User: A nanobody covers two helical stretches and the loop between them on a type II toxin-antitoxin system HicA family toxin from Bacteroidota.

Target: MSPLDGKETLKNLCGKGFKEAPNKSKDHKWIEFWHDGKLTRCRTKFSHNNQEINDYLIREMSRQINLNKKEFVAFAKCTLSQPQYVAILKEKSLV

Starting binder: QVQLQESGGGLVQAGGSLRLSCAASGNTSSIYIMGWYRQAPGKEREFVAAIVRSGITAYADSVKGRFTISRDNAKNTVYLQMNSLKPEDTAVYYCASTADEYWGQGTQVTVSS

Computed backbone of the complex, before any changes:
Amino acid sequence: MSPLDGKETLKNLCGKGFKEAPNKSKDHKWIEFWHDGKLTRCRTKFSHNNQEINDYLIREMSRQINLNKKEFVAFAKCTLSQPQYVAILKEKSLV
Amino acid sequence: QVQLQESGGGLVQAGGSLRLSCAASGNTSSIYIMGWYRQAPGKEREFVAAIVRSGITAYADSVKGRFTISRDNAKNTVYLQMNSLKPEDTAVYYCASTADEYWGQGTQVTVSS
């Protein structure tokens, strides 16, 4: 699985309902999904330098936002939309 | 592998309706989100509607209230009912399983004023 660009992935997720959480850690920056004005439990972390997202990180980040690896890659590349992400979360009773 | 085949496109006057169909064949047990995207000339491909296997639906804001997606699980077919069509709905419509990266060949929808 090809690595994802870290900066572009962060930008794309934040354009689809994720917001950076207040940074209380120097190791990582966290982003959290908001739906209908309500904070969800779906969150993941990026390195502060927006390092490339390799296959290991794809596995960890996808699990954290409740997607499989293919869905995460599609979401990061904007071929899976925010409405589709919400539908997946509703299927799993997470929103 | 999965093959997706769209049908039902055509020419229609503004205010009219069309119903698109997408028949899935092959190893369809792995598909749980199917949907529709569209691409107008000179524009990027955009999301239109999707349906999860359970029947939960999602729509782009531009089509809410006018388009309805539905699924016949027995036929492995997804439908897009497009009502109150506008010239800006003119595009090639693609059926897709985006998470699995399967795409149909597209069907042209042309809405004349």

How does it sit there?

Expert: Structures and outcomes here are all computed, not measured, and reflect how a model rates each variant's interface. Numbering is sequential along each chain, not by an antibody scheme.

The binder's framework residues Tyr37 and Phe47 meet the target around Thr79, Ser81, Pro83 and Gln84. CDR2 lies along the target helix from Pro83 to Glu91, while CDR1 and CDR3 reach target Glu71. Each round edits the incumbent, the best binder so far.

User: What does arginine in place of Tyr32, in CDR1, do?

Expert: The modelled interface improves, and Arg32 is kept. Tyrosine hydrogen-bonds to target Glu71, whereas arginine forms salt bridges with both Glu71 and Glu91. That pairing apparently outweighs the nearby positive charge of target Lys92.

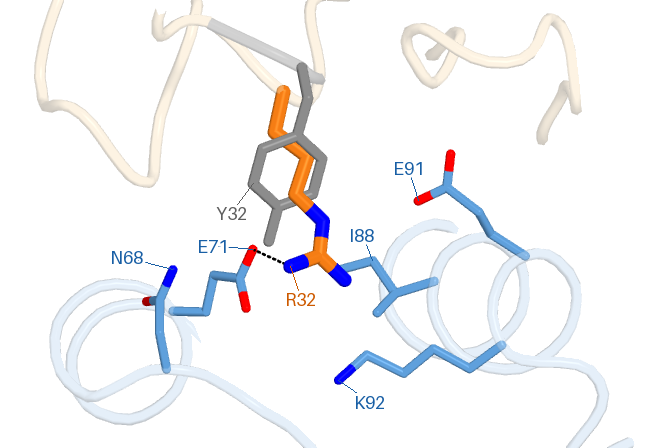
Arginine (orange) in place of Tyr32 (gray), with target residues in blue, including Glu71, Glu91 and Lys92. Only one of the repeated predictions is pictured each time, with dashes for its possible hydrogen bonds; some don't hold up in repeat predictions, and the text doesn't count them.

User: And tyrosine in place of Thr98, in CDR3?

Expert: It scores far below the incumbent. Tyrosine keeps threonine's hydrogen bond to the target's Thr79 backbone, adds one to Gln84, and presses against Ala74 and Leu80. However, binder Ala99 loses contact with target Glu71, so the ring may displace its own loop.

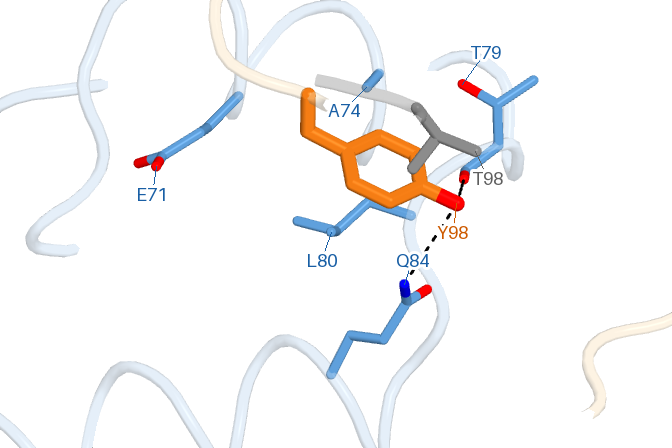
Tyrosine in place of Thr98, with target Ala74, Thr79, Leu80 and Gln84.

User: What about leucine in place of Ile33 in CDR1, with valine in place of Ala58 in CDR2?

Expert: This is a much poorer predicted binder. Position 33 adds target Ile88 to its Gln84 contact, and position 58 spreads from target Pro83 onto Gln84 and Ala87. These extra contacts don't explain the loss, and neither edit can be singled out.

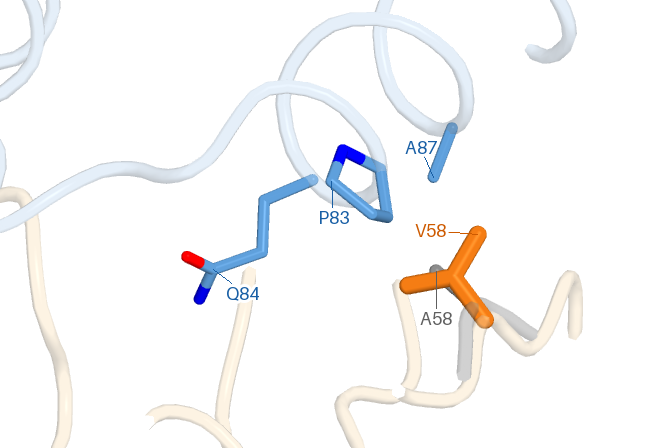
Valine in place of Ala58, with target Pro83, Gln84 and Ala87.

User: Tryptophan in place of Ala58, plus asparagine in place of neighbouring Tyr59?

Expert: The modelled interface deteriorates sharply. In the incumbent, Ala58 rests on target Pro83 and Tyr59 grazes it. The variant cannot be placed reliably, so crowding by tryptophan is only a guess.

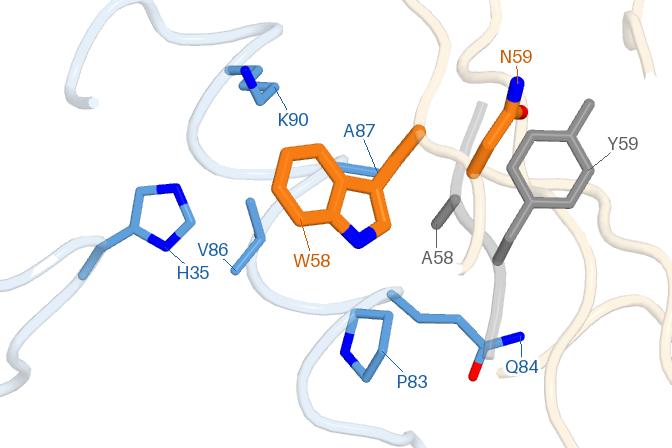
Tryptophan and asparagine in place of Ala58 and Tyr59, with target Pro83, Gln84 and Ala87.

User: How does phenylalanine in place of Ile33 fare?

Expert: It is predicted to be neutral, so the incumbent stays. The ring keeps isoleucine's contact with target Gln84 and adds Leu80 and Ile88, but binder Val52 loses target Ala87, perhaps cancelling any gain.

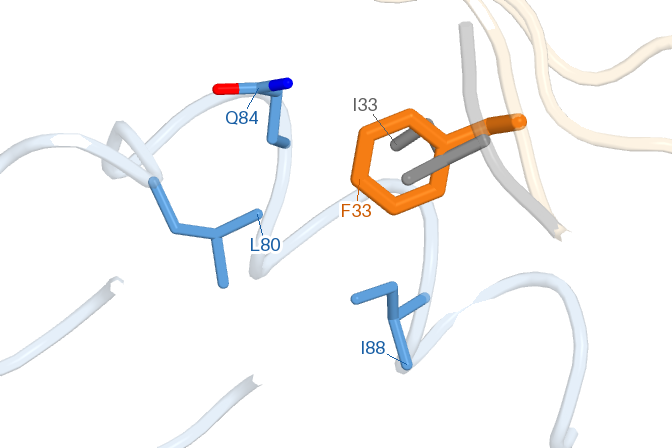
Phenylalanine in place of Ile33, with target Leu80, Gln84 and Ile88.

User: In CDR2, aspartate in place of Ser54 and tryptophan in place of Ile56?

Expert: The modelled interaction gets much weaker. Serine's hydrogen bond to target Glu91 gives way to a negative charge beside that glutamate. Tryptophan retains isoleucine's contacts with target Lys90 and Glu91 but loses Ala87. Either edit could be costly.

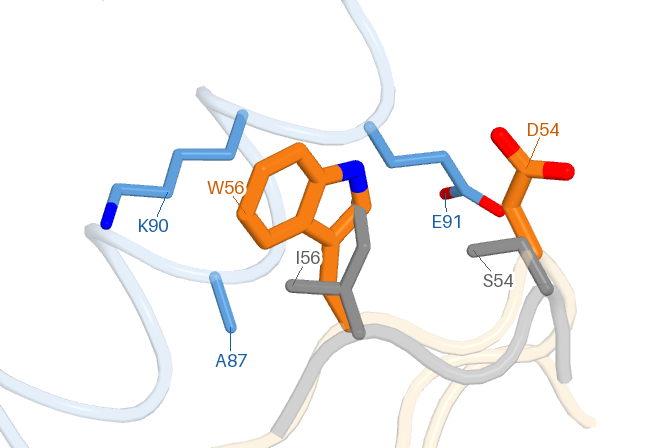
Aspartate and tryptophan in place of Ser54 and Ile56, with target Ala87, Lys90 and Glu91.

User: Arginine in place of Tyr59, with lysine in place of Thr98?

Expert: The pair is predicted to be strongly deleterious. Position 59 still skims target Pro83, and position 98 still hydrogen-bonds to the target's Thr79 backbone, so the contacts leave this unexplained.

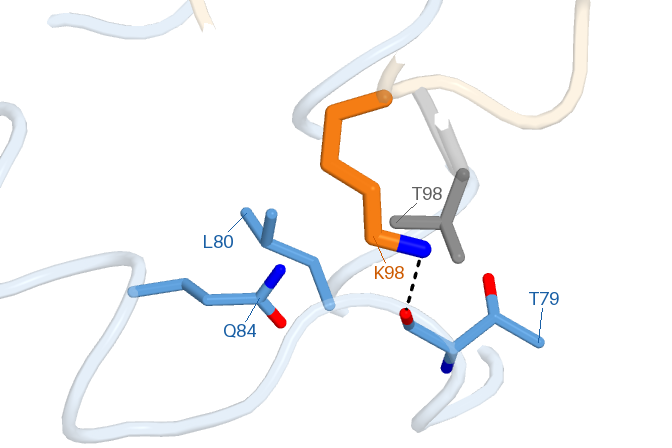
Lysine in place of Thr98, with target Thr79, Leu80 and Gln84.

User: Suppose aspartate in place of Ser54 comes with threonine in place of Ala99, in CDR3?

Expert: That scores below the incumbent. Threonine lies against target Glu71 as alanine does, and binder Ile33 shifts from target Gln84 to Ile88. Aspartate again trades a hydrogen bond for like charge beside target Glu91, making repulsion a plausible but unisolated cause.

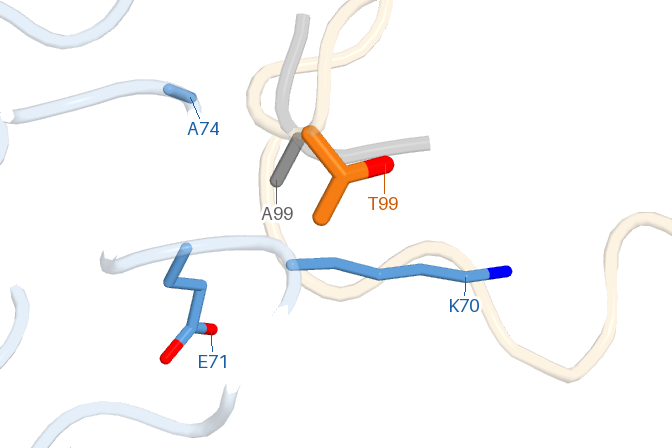
Threonine in place of Ala99, with target Lys70, Glu71 and Ala74.

User: Methionine in place of Ile33, and valine in place of Ala99?

Expert: This is a better predicted binder and becomes the incumbent. Flexible methionine reaches target Ile88 as well as Gln84, and valine adds target Lys70 to alanine's Glu71 contact, although binder Val52 loosens from target Ala87. Broader nonpolar packing may help, but the credit belongs to the pair.

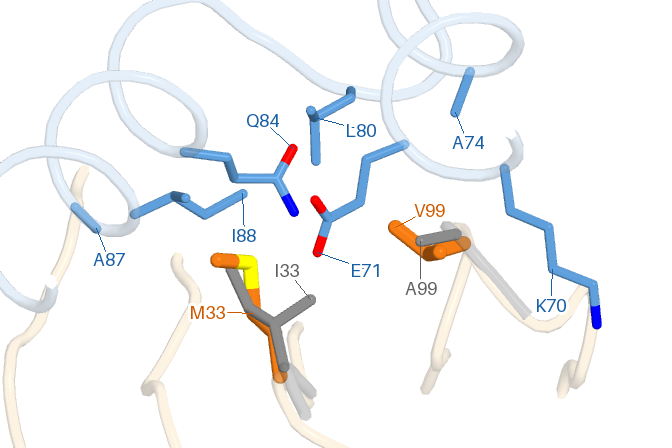
Methionine and valine in place of Ile33 and Ala99, with target Lys70, Glu71, Gln84 and Ile88.

User: What about leucine in place of Val52 in CDR2, with valine in place of Thr98?

Expert: The modelled interaction gets stronger, and both edits carry forward. Leucine settles against target Ala87 and Glu91, which the shorter valine only brushes. Val98 gives up the hydrogen bond to the target's Thr79 backbone and makes only glancing contact, suggesting that bond is dispensable.

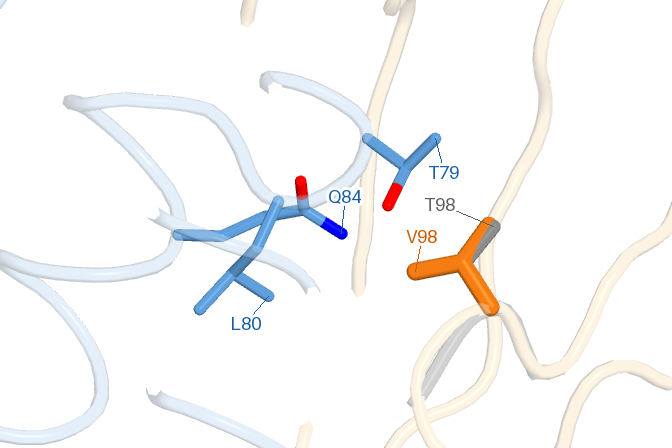
Valine in place of Thr98, with target Thr79, Leu80 and Gln84.

User: Then isoleucine in place of Leu52 and leucine in place of Val98?

Expert: The modelled interface deteriorates. Isoleucine adds target Ile88 to the Ala87 and Glu91 contacts, Leu98 loses a faint touch on target Leu80, and binder Arg32 now sits near target Lys92. Side-chain shape may matter, but at which position is unclear.

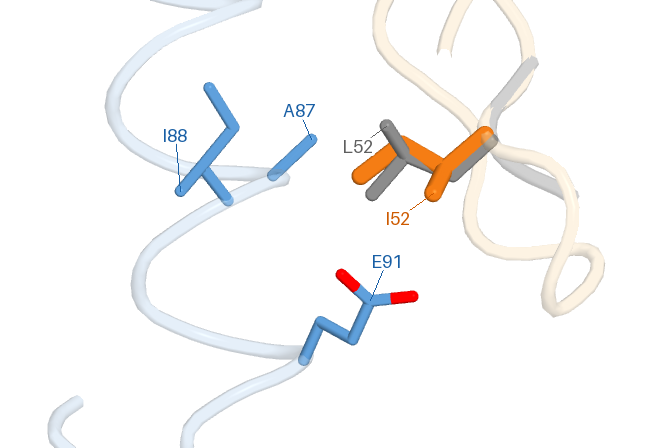
Isoleucine in place of Leu52, with target Ala87, Ile88 and Glu91.

User: Glutamate in place of Leu52, together with tryptophan in place of Ala58?

Expert: It scores far below the incumbent. The old residues lie against target Ala87, Glu91 and Pro83, but the variant has no dependable placement. Glutamate might repel target Glu91, and both rounds with Trp58 end in this uncertainty, hinting at too much bulk.

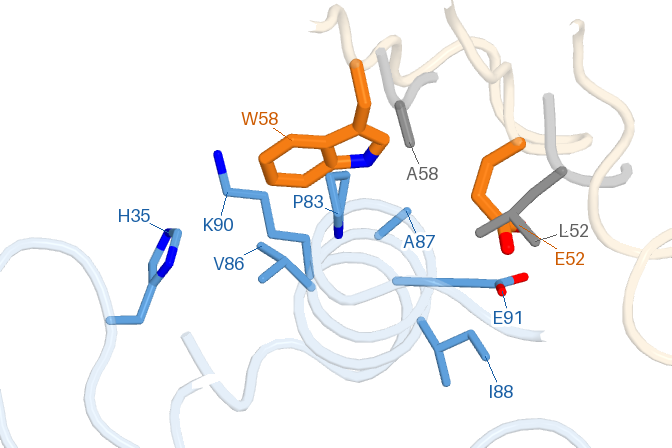
Glutamate and tryptophan in place of Leu52 and Ala58, with target Pro83, Ala87 and Glu91.

User: In CDR1, isoleucine in place of Thr28 and glycine in place of Ser30?

Expert: Predicted binding is about unchanged, and neither is kept. These positions make no lasting contact with the target before or after, which probably explains it.

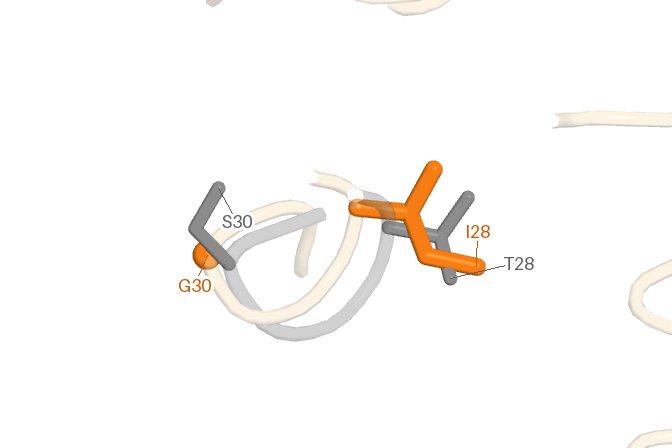
Isoleucine and glycine in place of Thr28 and Ser30, with no target residue close enough to draw.

User: Aspartate in place of both Ser54 and Ile56?

Expert: The result is a far poorer predicted binder. Asp54 loses serine's hydrogen bond to target Glu91, and Asp56 hardly reaches target Ala87, Lys90 and Glu91, which isoleucine covers. Lost packing and negative charge beside a glutamate probably both contribute.

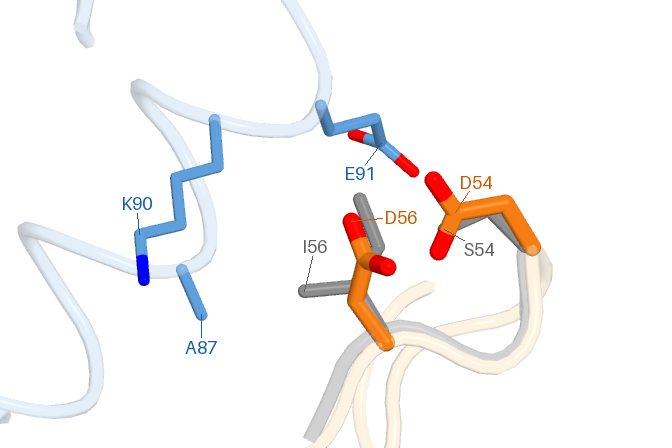
Aspartates in place of Ser54 and Ile56, with target Ala87, Lys90 and Glu91.

User: And aspartate in place of Val99?

Expert: The edit is predicted to be deleterious. Contacts with target Lys70 and Glu71 persist, while binder Arg32 comes near target Lys92. A carboxylate may suit the spot beside target Glu71 less well than a nonpolar group does.

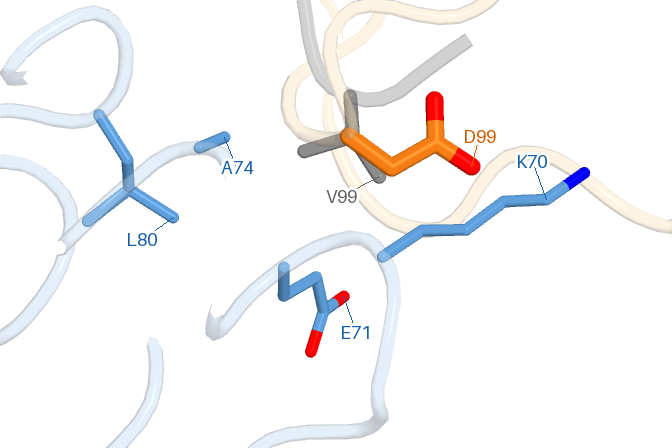
Aspartate in place of Val99, with target Lys70 and Glu71.

User: What does alanine in place of Val98 do?

Expert: It scores about level with the incumbent, so valine stays. Of the light contacts with target Thr79, Leu80 and Gln84, only Thr79 remains, suggesting they matter little. Binder Arg32 nears target Lys92 here too, so that proximity alone seems not to explain earlier losses.

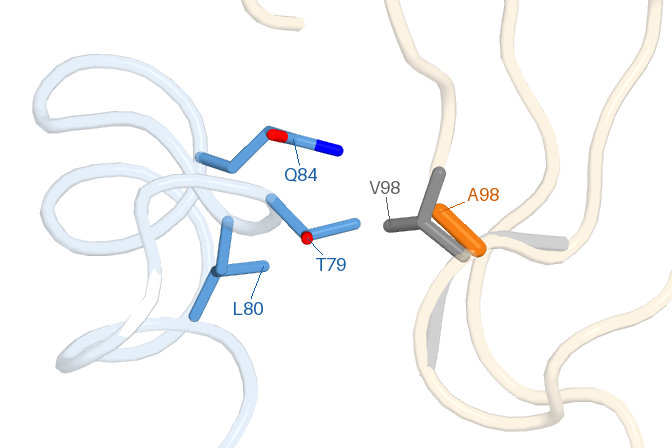
Alanine in place of Val98, with target Thr79, Leu80 and Gln84.

User: Leucine in place of Ile56?

Expert: The modelled interaction holds steady, and isoleucine is retained. Leucine loses target Ala87 but still covers Lys90 and Glu91, which seems sufficient for a nonpolar side chain of this size.

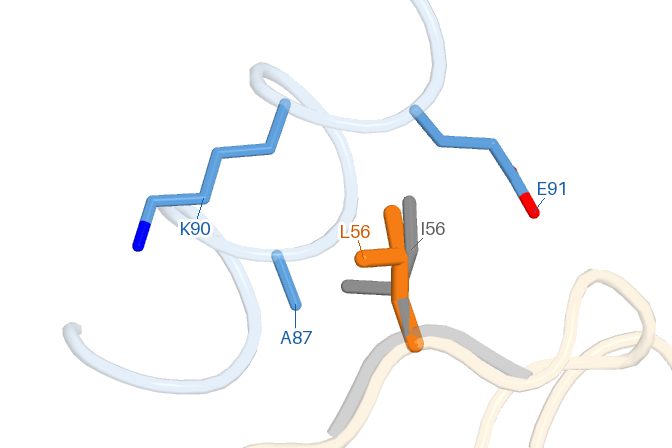
Leucine in place of Ile56, with target Ala87, Lys90 and Glu91.

User: Glycine in place of Ser54?

Expert: It is predicted to be neutral and is not adopted. Glycine loses the hydrogen bond and most contact with target Glu91, and binder Arg32 again nears target Lys92. Any harm from Asp54 is therefore more likely due to its charge than to the missing bond.

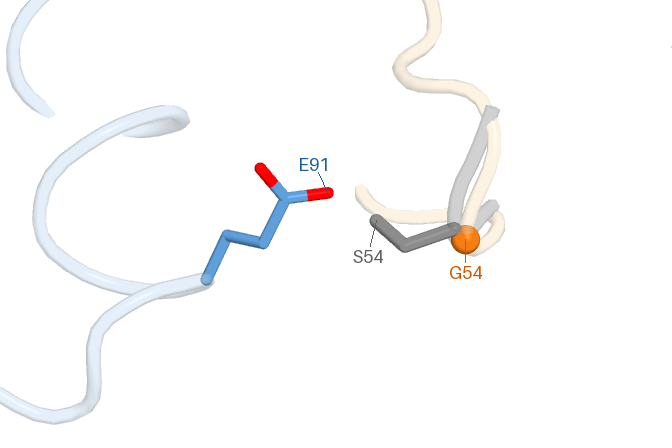
Glycine in place of Ser54, with target Glu91.

User: Which design comes out best overall?

Expert: The one carrying Arg32, Met33, Leu52, Val98 and Val99. It is a far better predicted binder than the start, with a confidently modelled interface.

Final binder: QVQLQESGGGLVQAGGSLRLSCAASGNTSSIRMMGWYRQAPGKEREFVAAILRSGITAYADSVKGRFTISRDNAKNTVYLQMNSLKPEDTAVYYCASVVDEYWGQGTQVTVSS

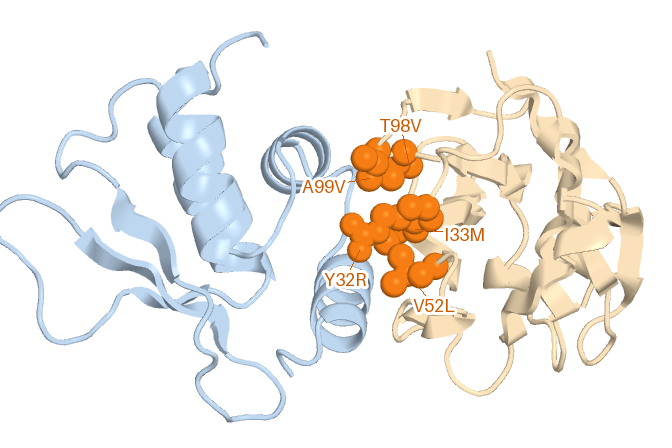
The final complex, with the target pale blue, the binder pale orange and side chains that differ from the start as orange spheres.

User: What does this target want from a binder?

Expert: The predictions favor arginine at binder position 32, bridging target Glu71 and Glu91, amid mid-sized nonpolar side chains: methionine at 33 on target Leu80, Gln84 and Ile88; leucine at 52 and isoleucine or leucine at 56 along the helix around target Glu91; and valine at 99 against target Lys70 and Glu71. Binder Tyr37, Phe47 and Ala50 hold the area around target Gln84, though no round tests them.

They also favor staying small: alanine at 58, valine or alanine at 98, and serine or glycine at 54. They disfavor tyrosine at 98 and aspartate at 99 and, on the evidence of paired edits only, bulk at 58, long side chains at 98, and acidic residues at 52, 54 or 56, facing target Glu91.